Mutations in a nanobody designed against Cas6/Cse3/CasE

The target was the type I-E CRISPR-associated protein Cas6/Cse3/CasE from Actinomycetes: MKGKDMGSIYLVKYPMMVALQQVPDAQGSVSGKMDDPLFRHRAVMALFEDSDSANPRAQWNVLFRVEHLPGQPPFFLIQSSVAPVNLPEGAEMISRELPLVPEGTPVAFRIAINAVRRQNRDSGSDPRSNGGIKPVPFDGDEQAPESISRMTPWLQGKLAGGLSDLEIINHRREVLGTSRQGRKTSQRVVQVDKVDGAAIVADSAQLNKLILNGVGRAKSYGCGLLSVRQL

The starting binder was a nanobody, numbered sequentially along its chain: QVQLVESGGGLVQAGDSLRLSCAASGRTVGIIWMGWFRQAPGKERERVASIDLDEGITDYADSVKGRFTISRDNAKRTLYLQMNTLKPEDTAVYYCAAATGSTVDYWGQGTQVTVSS

Co-folded model of the target and the binder:
Amino acid sequence: MKGKDMGSIYLVKYPMMVALQQVPDAQGSVSGKMDDPLFRHRAVMALFEDSDSANPRAQWNVLFRVEHLPGQPPFFLIQSSVAPVNLPEGAEMISRELPLVPEGTPVAFRIAINAVRRQNRDSGSDPRSNGGIKPVPFDGDEQAPESISRMTPWLQGKLAGGLSDLEIINHRREVLGTSRQGRKTSQRVVQVDKVDGAAIVADSAQLNKLILNGVGRAKSYGCGLLSVRQL
Amino acid sequence: QVQLVESGGGLVQAGDSLRLSCAASGRTVGIIWMGWFRQAPGKERERVASIDLDEGITDYADSVKGRFTISRDNAKRTLYLQMNTLKPEDTAVYYCAAATGSTVDYWGQGTQVTVSS
Repeated sequence: MKGKDMGSIYLVKYPMMVALQQVPDAQGSVSGKMDDPLFRHRAVMALFEDSDSANPRAQWNVLFRVEHLPGQPPFFLIQSSVAPVNLPEGAEMISRELPLVPEGTPVAFRIAINAVRRQNRDSGSDPRSNGGIKPVPFDGDEQAPESISRMTPWLQGKLAGGLSDLEIINHRREVLGTSRQGRKTSQRVVQVDKVDGAAIVADSAQLNKLILNGVGRAKSYGCGLLSVRQL
Repeated sequence: QVQLVESGGGLVQAGDSLRLSCAASGRTVGIIWMGWFRQAPGKERERVASIDLDEGITDYADSVKGRFTISRDNAKRTLYLQMNTLKPEDTAVYYCAAATGSTVDYWGQGTQVTVSS
């Protein structure tokens, strides 16, 4: 059988406790390390070979999220366009083609996404005003100004072209790299919003581009992996 | 709001096969995970097998790996557990479970599986 899965993706289930054993210098509390965005990035990229690219994650379409599911320890769900070369004992891999879900099909979706916004200030120096990063308000938030998009319209904008008629069903927010009191515990702080919802496929090819390329920022740290299933 | 109804349990001999079914009804769109648990007399309920609904990633208890297979029929909203090479140690009440997050939100009533030697 010559060439299989020419447009295939690879999915890996990688238990985080195994990853802690594989990544050097895993000092400190286990819980603090598992929530460190830098640890997560290193653990995922360690499954792939070195590259001459300035951005191997993007070259290989490496995306991931951390899953917390009943009856099992937390794990990385990792998607890539190239097969991992370093698959530790305890990690499991499958491959499959991206499905072509027809336009108009109702779907459920799941994504971990970096749902932040830049606060508009009359500073003239937006890239330098890192203190102006704020969370996207939850749906139903009455305290943020009306001009600021809430989660559903904001997320609809991020998924435009591929999915339409978004409805958020489950939404959970966490901030990685901080303590429960909000103090910085990592050199990198990343907000992660886990969203489950329903939508309609607007364009099959555009949806597959969102799945393959990921959505939004912080892809190196566990955001942007979109999963879709037909309802 | 979600109902889970198990079926397919019964009395079988060691070495036999049995397939359990779990029909899900109600507002199921928010379910991201389904699984099977079992509880033998005098023991704690234990996870047997599970599947995430978005990517189809499965997970099995060591005691059933290679013998049991979990699967889902999307059109019928039904979860299956194919149990092959049954042993007396597999005797238990088997429960279907569903979750919207990290903990189980919905349980079925259970179906008895008894494996005689």

All structures and binding effects described here were computed, not measured.

With I32L+E55Q+T100A, predicted binding to the target got far worse. In the starting binder, Ile32 lay against target Asp196, and Thr100 only grazed the surface. Binder Glu55 packed against target Leu11, Leu77 and Ser227, formed a salt bridge with Arg96 and hydrogen-bonded to Ser227. The variant could not be placed reliably on the target, so the loss could not be traced to a particular mutation.

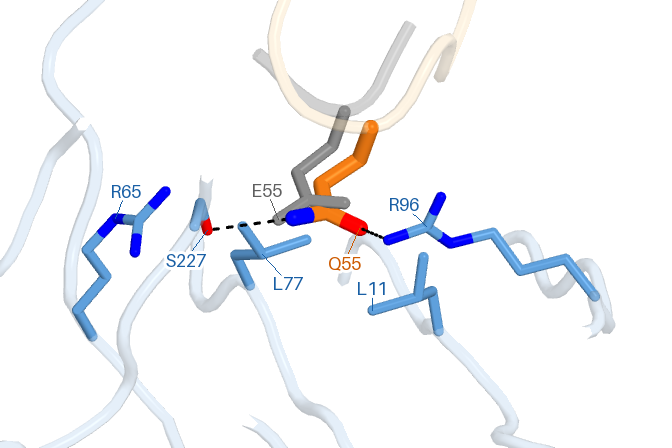
E55Q is shown near target Leu11, Leu77, Arg96 and Ser227, with the old side chain gray, the new one orange and target residues blue. Dashes in these pictures mark polar contacts in a single prediction; the discussion ignores those that don't recur across predictions.

When D105S was made, modelled recognition of the target improved, and this variant became the parent sequence. Neither aspartate nor serine at this CDR3 position kept a steady contact with the target, and binder Val104 eased away from target Pro70. The mutation removed a negative charge, but the contacts did not explain the gain.

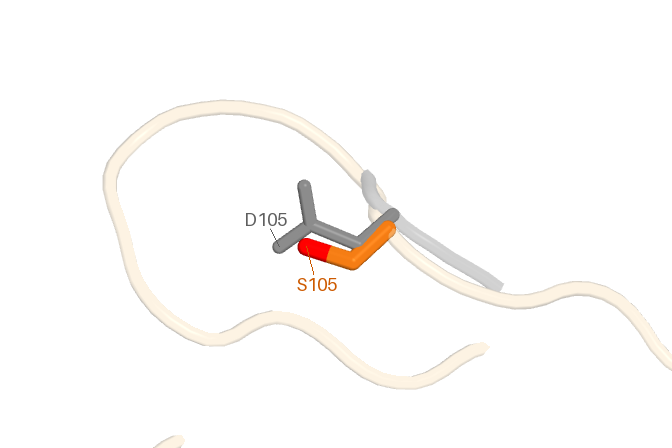
D105S is shown, with no target residue close enough to be drawn.

For the binder in complex with the target, D52S+L53I+D54E was predicted to reduce affinity greatly. In CDR2 of the parent sequence, Asp52 skimmed target Leu69 and Leu53 rested on target Arg229. Binder Asp54 packed against target Arg110 and paired with Arg229, although it also sat near the like charge of Asp196. No dependable complex emerged for the variant, leaving the individual effects unresolved.

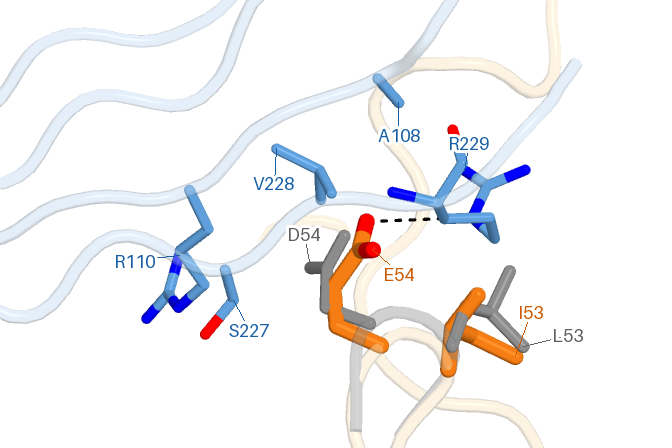
D54E and L53I are shown near target Ala108, Arg110, Ser227, Val228 and Arg229.

The computed result for W33D+I57L+V104I was a large setback. Binder Trp33 had covered target Leu69 and Pro70, Ile57 had lain against target Lys13 and Leu77, and Val104 had brushed Pro70. The variant had no reliable binding orientation. Replacing an aromatic ring with a small acid beside nonpolar residues was a plausible cause, but W33D was not tested alone.

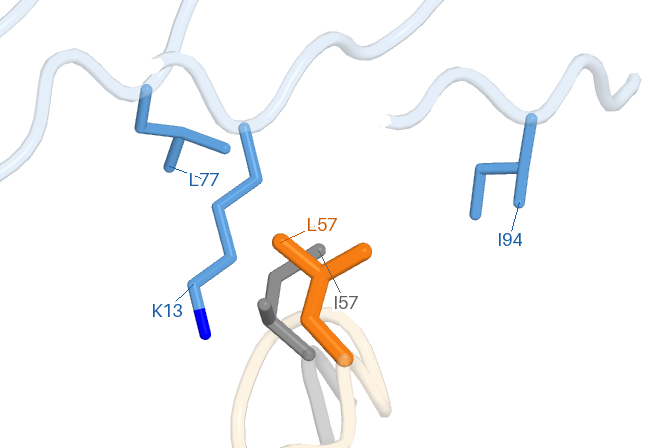
I57L is shown near target Lys13, Leu77 and Ile94.

With T100D in place, binding was expected to be far poorer. In the parent sequence, Thr100 of CDR3 made a backbone hydrogen bond to target Asn170, whereas the variant gave no trustworthy complex. Because Thr100 had also lain near target Asp196 in the starting design, repulsion between carboxylates was a possible explanation.

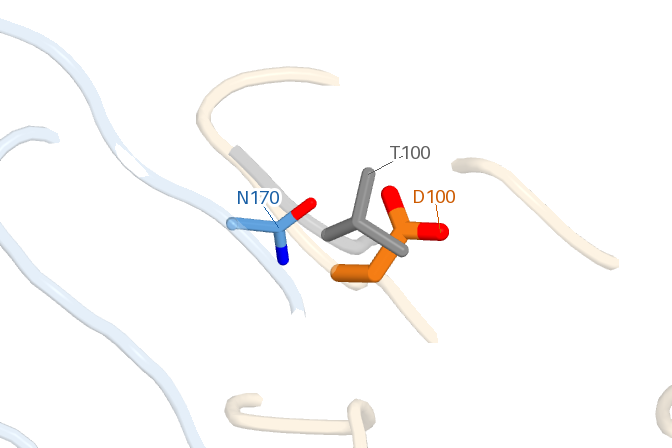
T100D is shown beside target Asn170.

As for V29W+E55F+S102V, the binder was predicted to hold the target much more loosely. Binder Val29 had packed against target Ile169 and Leu231, and Ser102 against target His68. Phenylalanine could not reproduce the salt bridge from binder Glu55 to target Arg96, and tryptophan may have been too large for position 29. Both explanations remained inferences, since the variant's placement was uncertain.

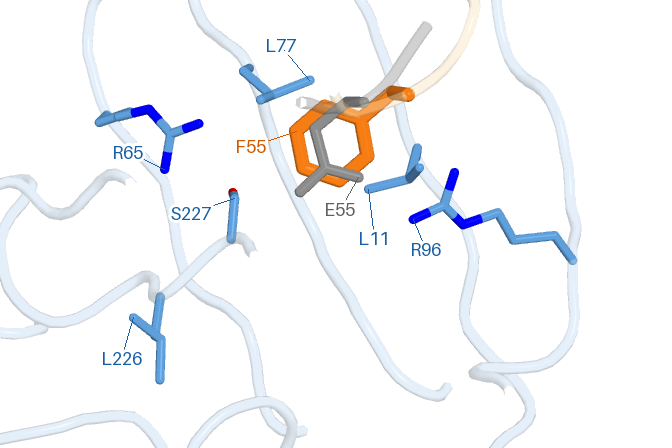
E55F is shown near target Leu11, Leu77, Arg96, Leu226 and Ser227.

In the case of V29I+M34T+D54Y, predicted binding got better, and all three mutations entered the parent sequence. Binder Tyr54 gave up the aspartate's salt bridge to target Arg229 but removed the like charge near Asp196. It spread across target Ala108, Phe109, Arg110, Ser227, Val228 and Arg229 and hydrogen-bonded to the Phe109 backbone, suggesting that a flat ring with a polar tip suited these strands. Binder Ile29 kept the valine's contacts, reached target Ala198 and added a backbone hydrogen bond to Arg229. Position 34 had no steady contact before or after.

Elsewhere, binder Ile32 moved from target Asp196 to Arg110, and Val104 regained target Pro70. Binder Glu55 lost its backbone hydrogen bond to target Arg96 and its packing against Ser227. Tyr54 changed the contacts most, but no variant isolated its share of the gain.

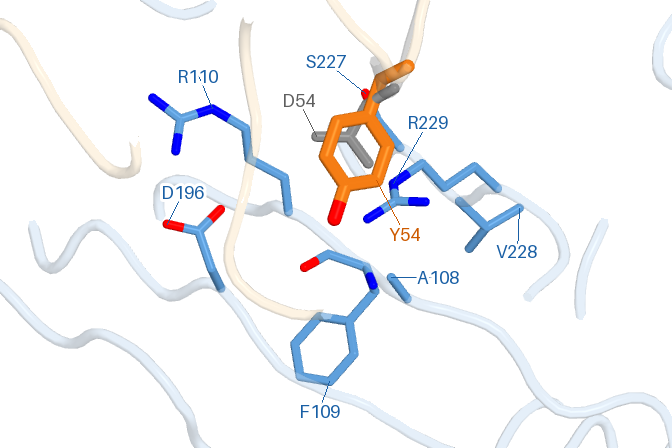
D54Y is shown near target Ala108, Phe109, Arg110, Asp196 and Ser227 through Arg229.

When T100A was made, modelled recognition continued essentially unaltered, and the parent sequence was kept. Like threonine, alanine made only glancing contact with target Asn170 and Asp196. The threonine side chain thus appeared dispensable, and the earlier loss with T100D more likely reflected what aspartate introduced.

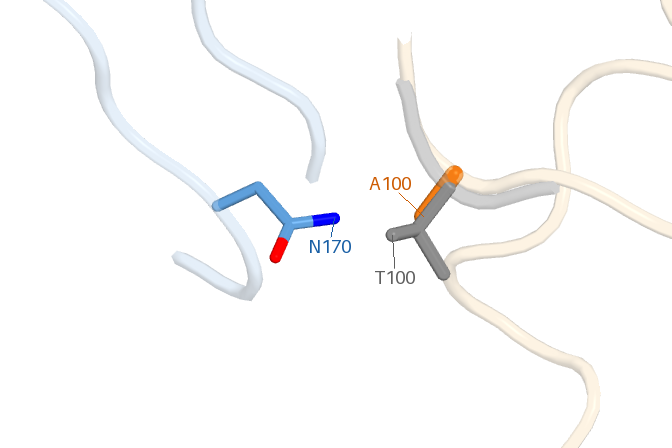
T100A is shown beside target Asn170.

In the modelled complex, I29F+I32V+I57L was a strongly affinity-reducing change. Binder Phe29 retained target Ile169, Leu231 and the backbone hydrogen bond to Arg229 but lost Ala198, while neighbouring Gly30 lost its backbone hydrogen bond to target Asn170. Binder Val32 and Leu57 still met target Arg110 and Lys13, respectively. The larger ring may have unsettled CDR1, although these modest contact changes neither fully explained the drop nor singled out one mutation.

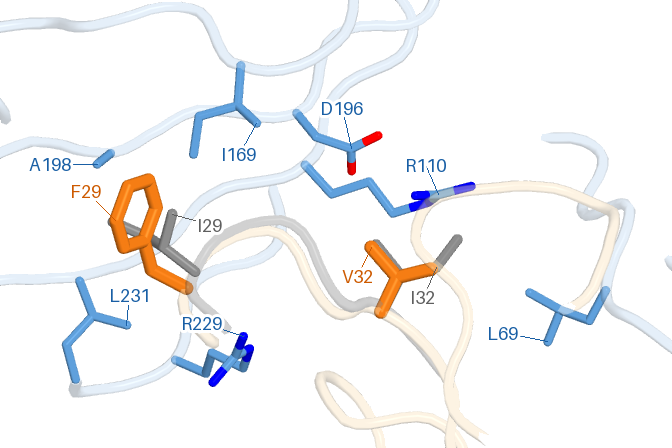
I29F and I32V are shown near target Arg110, Ile169, Ala198, Arg229 and Leu231.

The prediction for D52E was an improvement, and the mutation joined the parent sequence. Binder Asp52 had scarcely reached target Leu69, whereas Glu52 packed against it. With the charge unchanged, the additional methylene probably gave this CDR2 side chain the length needed to rest against the leucine in the target loop.

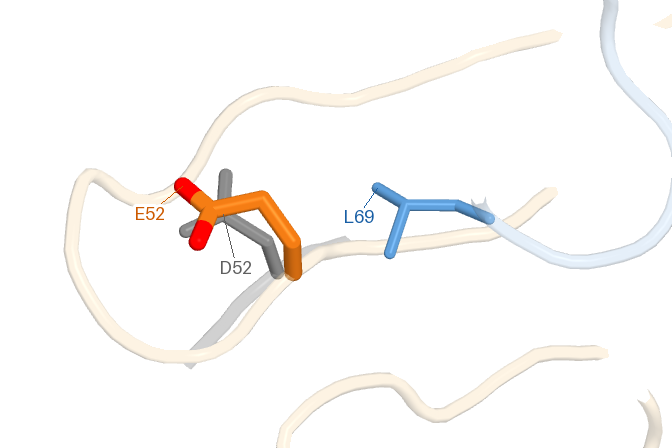
D52E is shown beside target Leu69.

With G30I introduced, binding was expected to be poorer. Binder Gly30 had made a backbone hydrogen bond to target Asn170, and Ile30 instead packed against target Ala108, Ile169, Gly197 and Ala198. Binder Leu53, Tyr54 and Thr100 gained hydrogen bonds to target Arg229, Asp196 and Asn170, respectively. However, binder Arg27 lost its salt bridge with target Glu167, and Ile29 lost target Ile169 and Ala198. The branched side chain seemed to displace its neighbour from a surface that was already well covered.

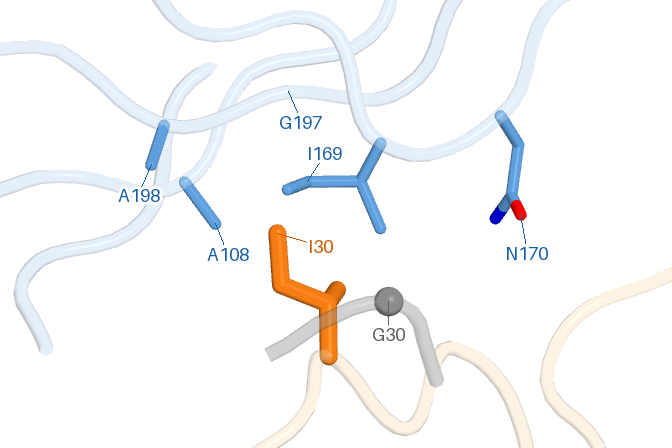
G30I is shown near target Ala108, Ile169, Asn170, Gly197 and Ala198.

As for T58K, the binder was predicted to hold the target about as tightly as the parent sequence, which was retained. Threonine and lysine at this CDR2 position both only grazed target Lys13, so the added positive charge probably lay too far to the side to matter.

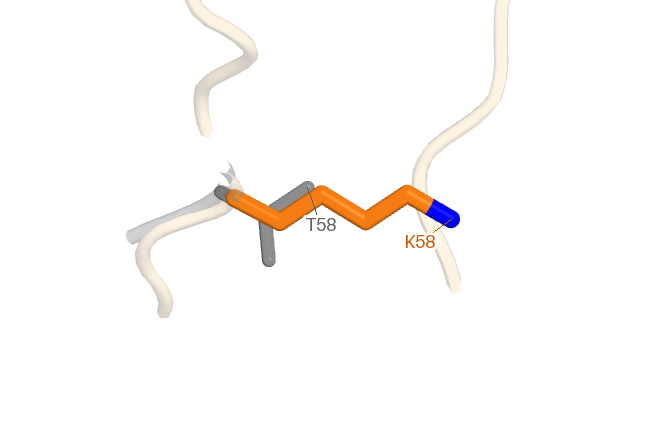
T58K is shown, with no target residue near enough to appear.

With L53P+E55Q+S102D, predicted binding got worse. Binder position 53 moved from target Arg229 to Leu69. Binder Gln55 kept target Leu11 and Leu77 but lacked the glutamate's polar links to Arg96 and Ser227, and Asp102 traded the serine's contact with target His68 for salt bridges to Arg172 and Lys194.

The nanobody also shifted on the target. Binder Trp33 left target Leu69 and Pro70, and Arg47 lost its hydrogen bond to target Gly71. Binder Thr34 and Phe37 settled against target Pro70 and Gly71, while Glu52 approached the like charge of target Glu67. The new salt bridges apparently did not compensate for this rearrangement.

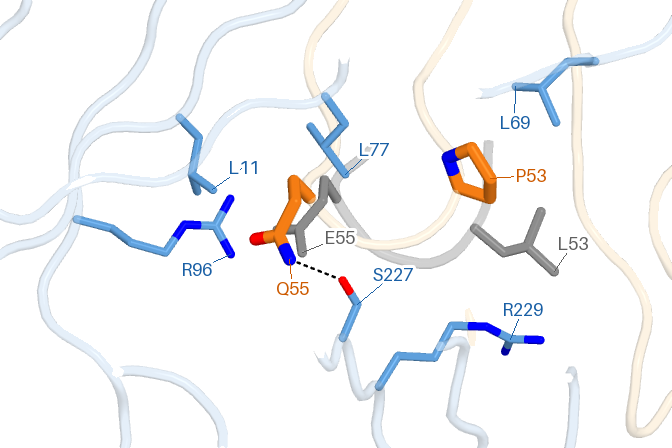
E55Q and L53P are shown near target Leu11, Leu69, Leu77, Arg96, Ser227 and Arg229.

When E55Q was made alone, modelled recognition remained about the same, and the mutation was not carried forward. Binder Gln55 kept the packing against target Leu11 and Leu77 and the hydrogen bond to Ser227. The salt bridge to target Arg96 disappeared, as did the contact of binder Ile32 with target Arg110. The charge therefore seemed unnecessary, and E55Q by itself was unlikely to explain the losses in the earlier combinations.

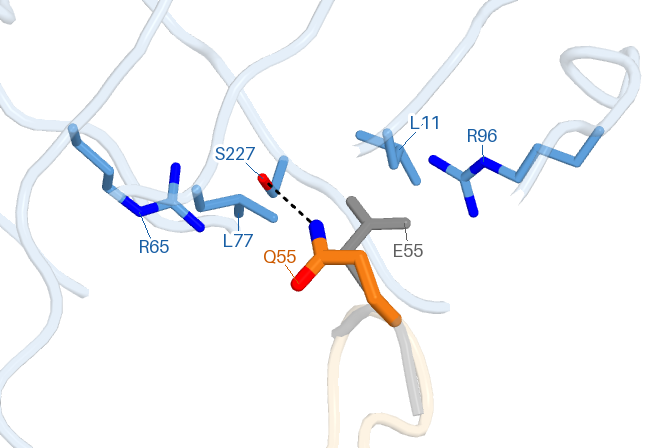
E55Q is shown near target Leu11, Arg65, Leu77, Arg96 and Ser227.

Tested again in the parent sequence that now carried Glu52, T100A was a roughly affinity-neutral change in the model and was not adopted. Either residue merely brushed target Asn170 and Asp196. Together with the E55Q result, this pointed to I32L or a combined effect as the source of the first variant's loss, although that variant had a different parent sequence.

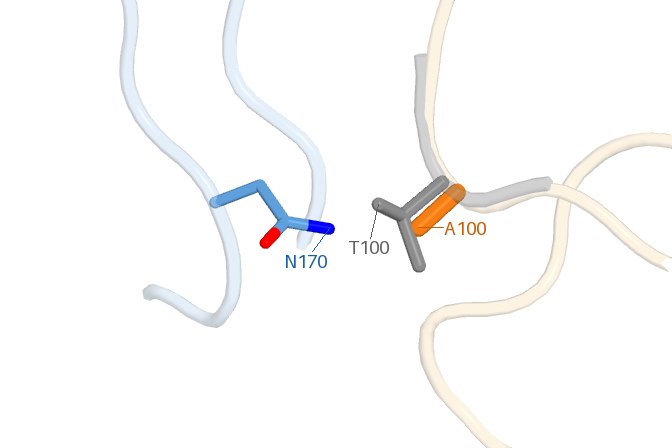
T100A is shown next to target Asn170.

The computed result for G30D was an approximately neutral change, and glycine was retained. Binder Asp30 lay against target Ile169 in place of the backbone hydrogen bond to Asn170, and Thr58 gained a backbone hydrogen bond to target Lys13. Binder Arg27, Ile29 and Ile32 lost their contacts with target Glu167, Ala198 and Arg110, respectively. Unlike G30I, this mutation left binder Ile29 against target Ile169, which may explain why it was tolerated.

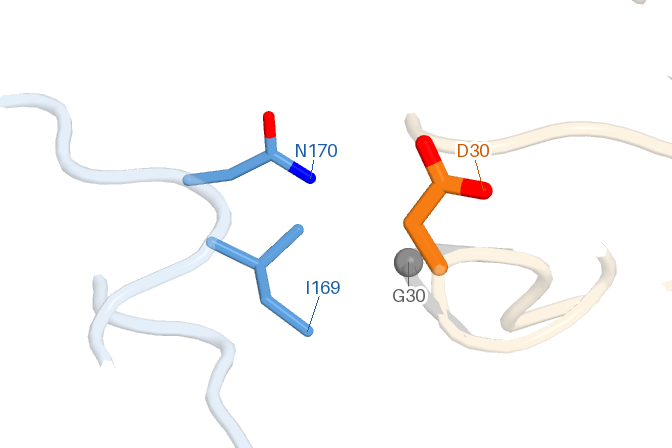
G30D is shown near target Ile169 and Asn170.

The best design overall carried V29I+M34T+D52E+D54Y+D105S, had a confidently modelled interface and was predicted to bind far better than the starting nanobody: QVQLVESGGGLVQAGDSLRLSCAASGRTIGIIWTGWFRQAPGKERERVASIELYEGITDYADSVKGRFTISRDNAKRTLYLQMNTLKPEDTAVYYCAAATGSTVSYWGQGTQVTVSS

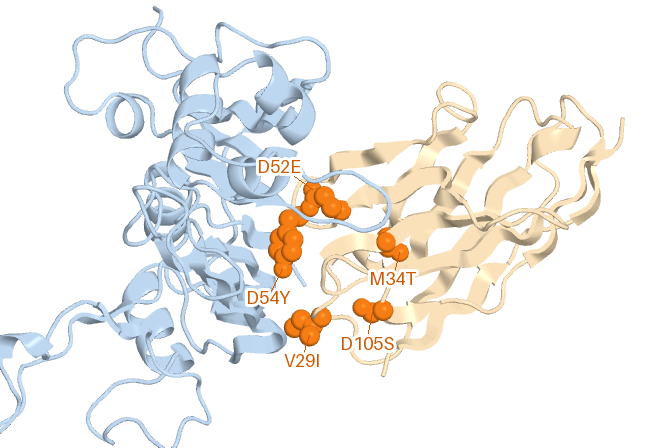
The whole final complex is shown with the target pale blue, the binder pale orange and the side chains that differ from the start as orange spheres.

Taken together, the predictions favored a binder that covered the target's strands and adjoining loop with closely fitting side chains. On the strands, they favored isoleucine at binder position 29, against target Ile169, Ala198 and Leu231, and tyrosine at 54, across the surface around target Arg110 and Arg229, though these arrived together with Thr34. On the target loop from His68 to Gln72, they favored glutamate over the shorter aspartate at binder position 52, alongside the retained contacts of binder Trp33, Arg47, Ala99, Ser102 and Val104. Binder position 55 accepted glutamate or glutamine, both able to reach target Leu11 and Leu77 and hydrogen-bond to Ser227, while binder Ile57 and Asp59 supplied packing and a counter-charge for target Lys13.

The predictions disfavored aspartate at binder position 100 and isoleucine at 30. Less certainly, because they appeared only in combinations, aromatic residues at 29, leucine at 32, aspartate in place of Trp33 and proline at 53 were also changes to avoid.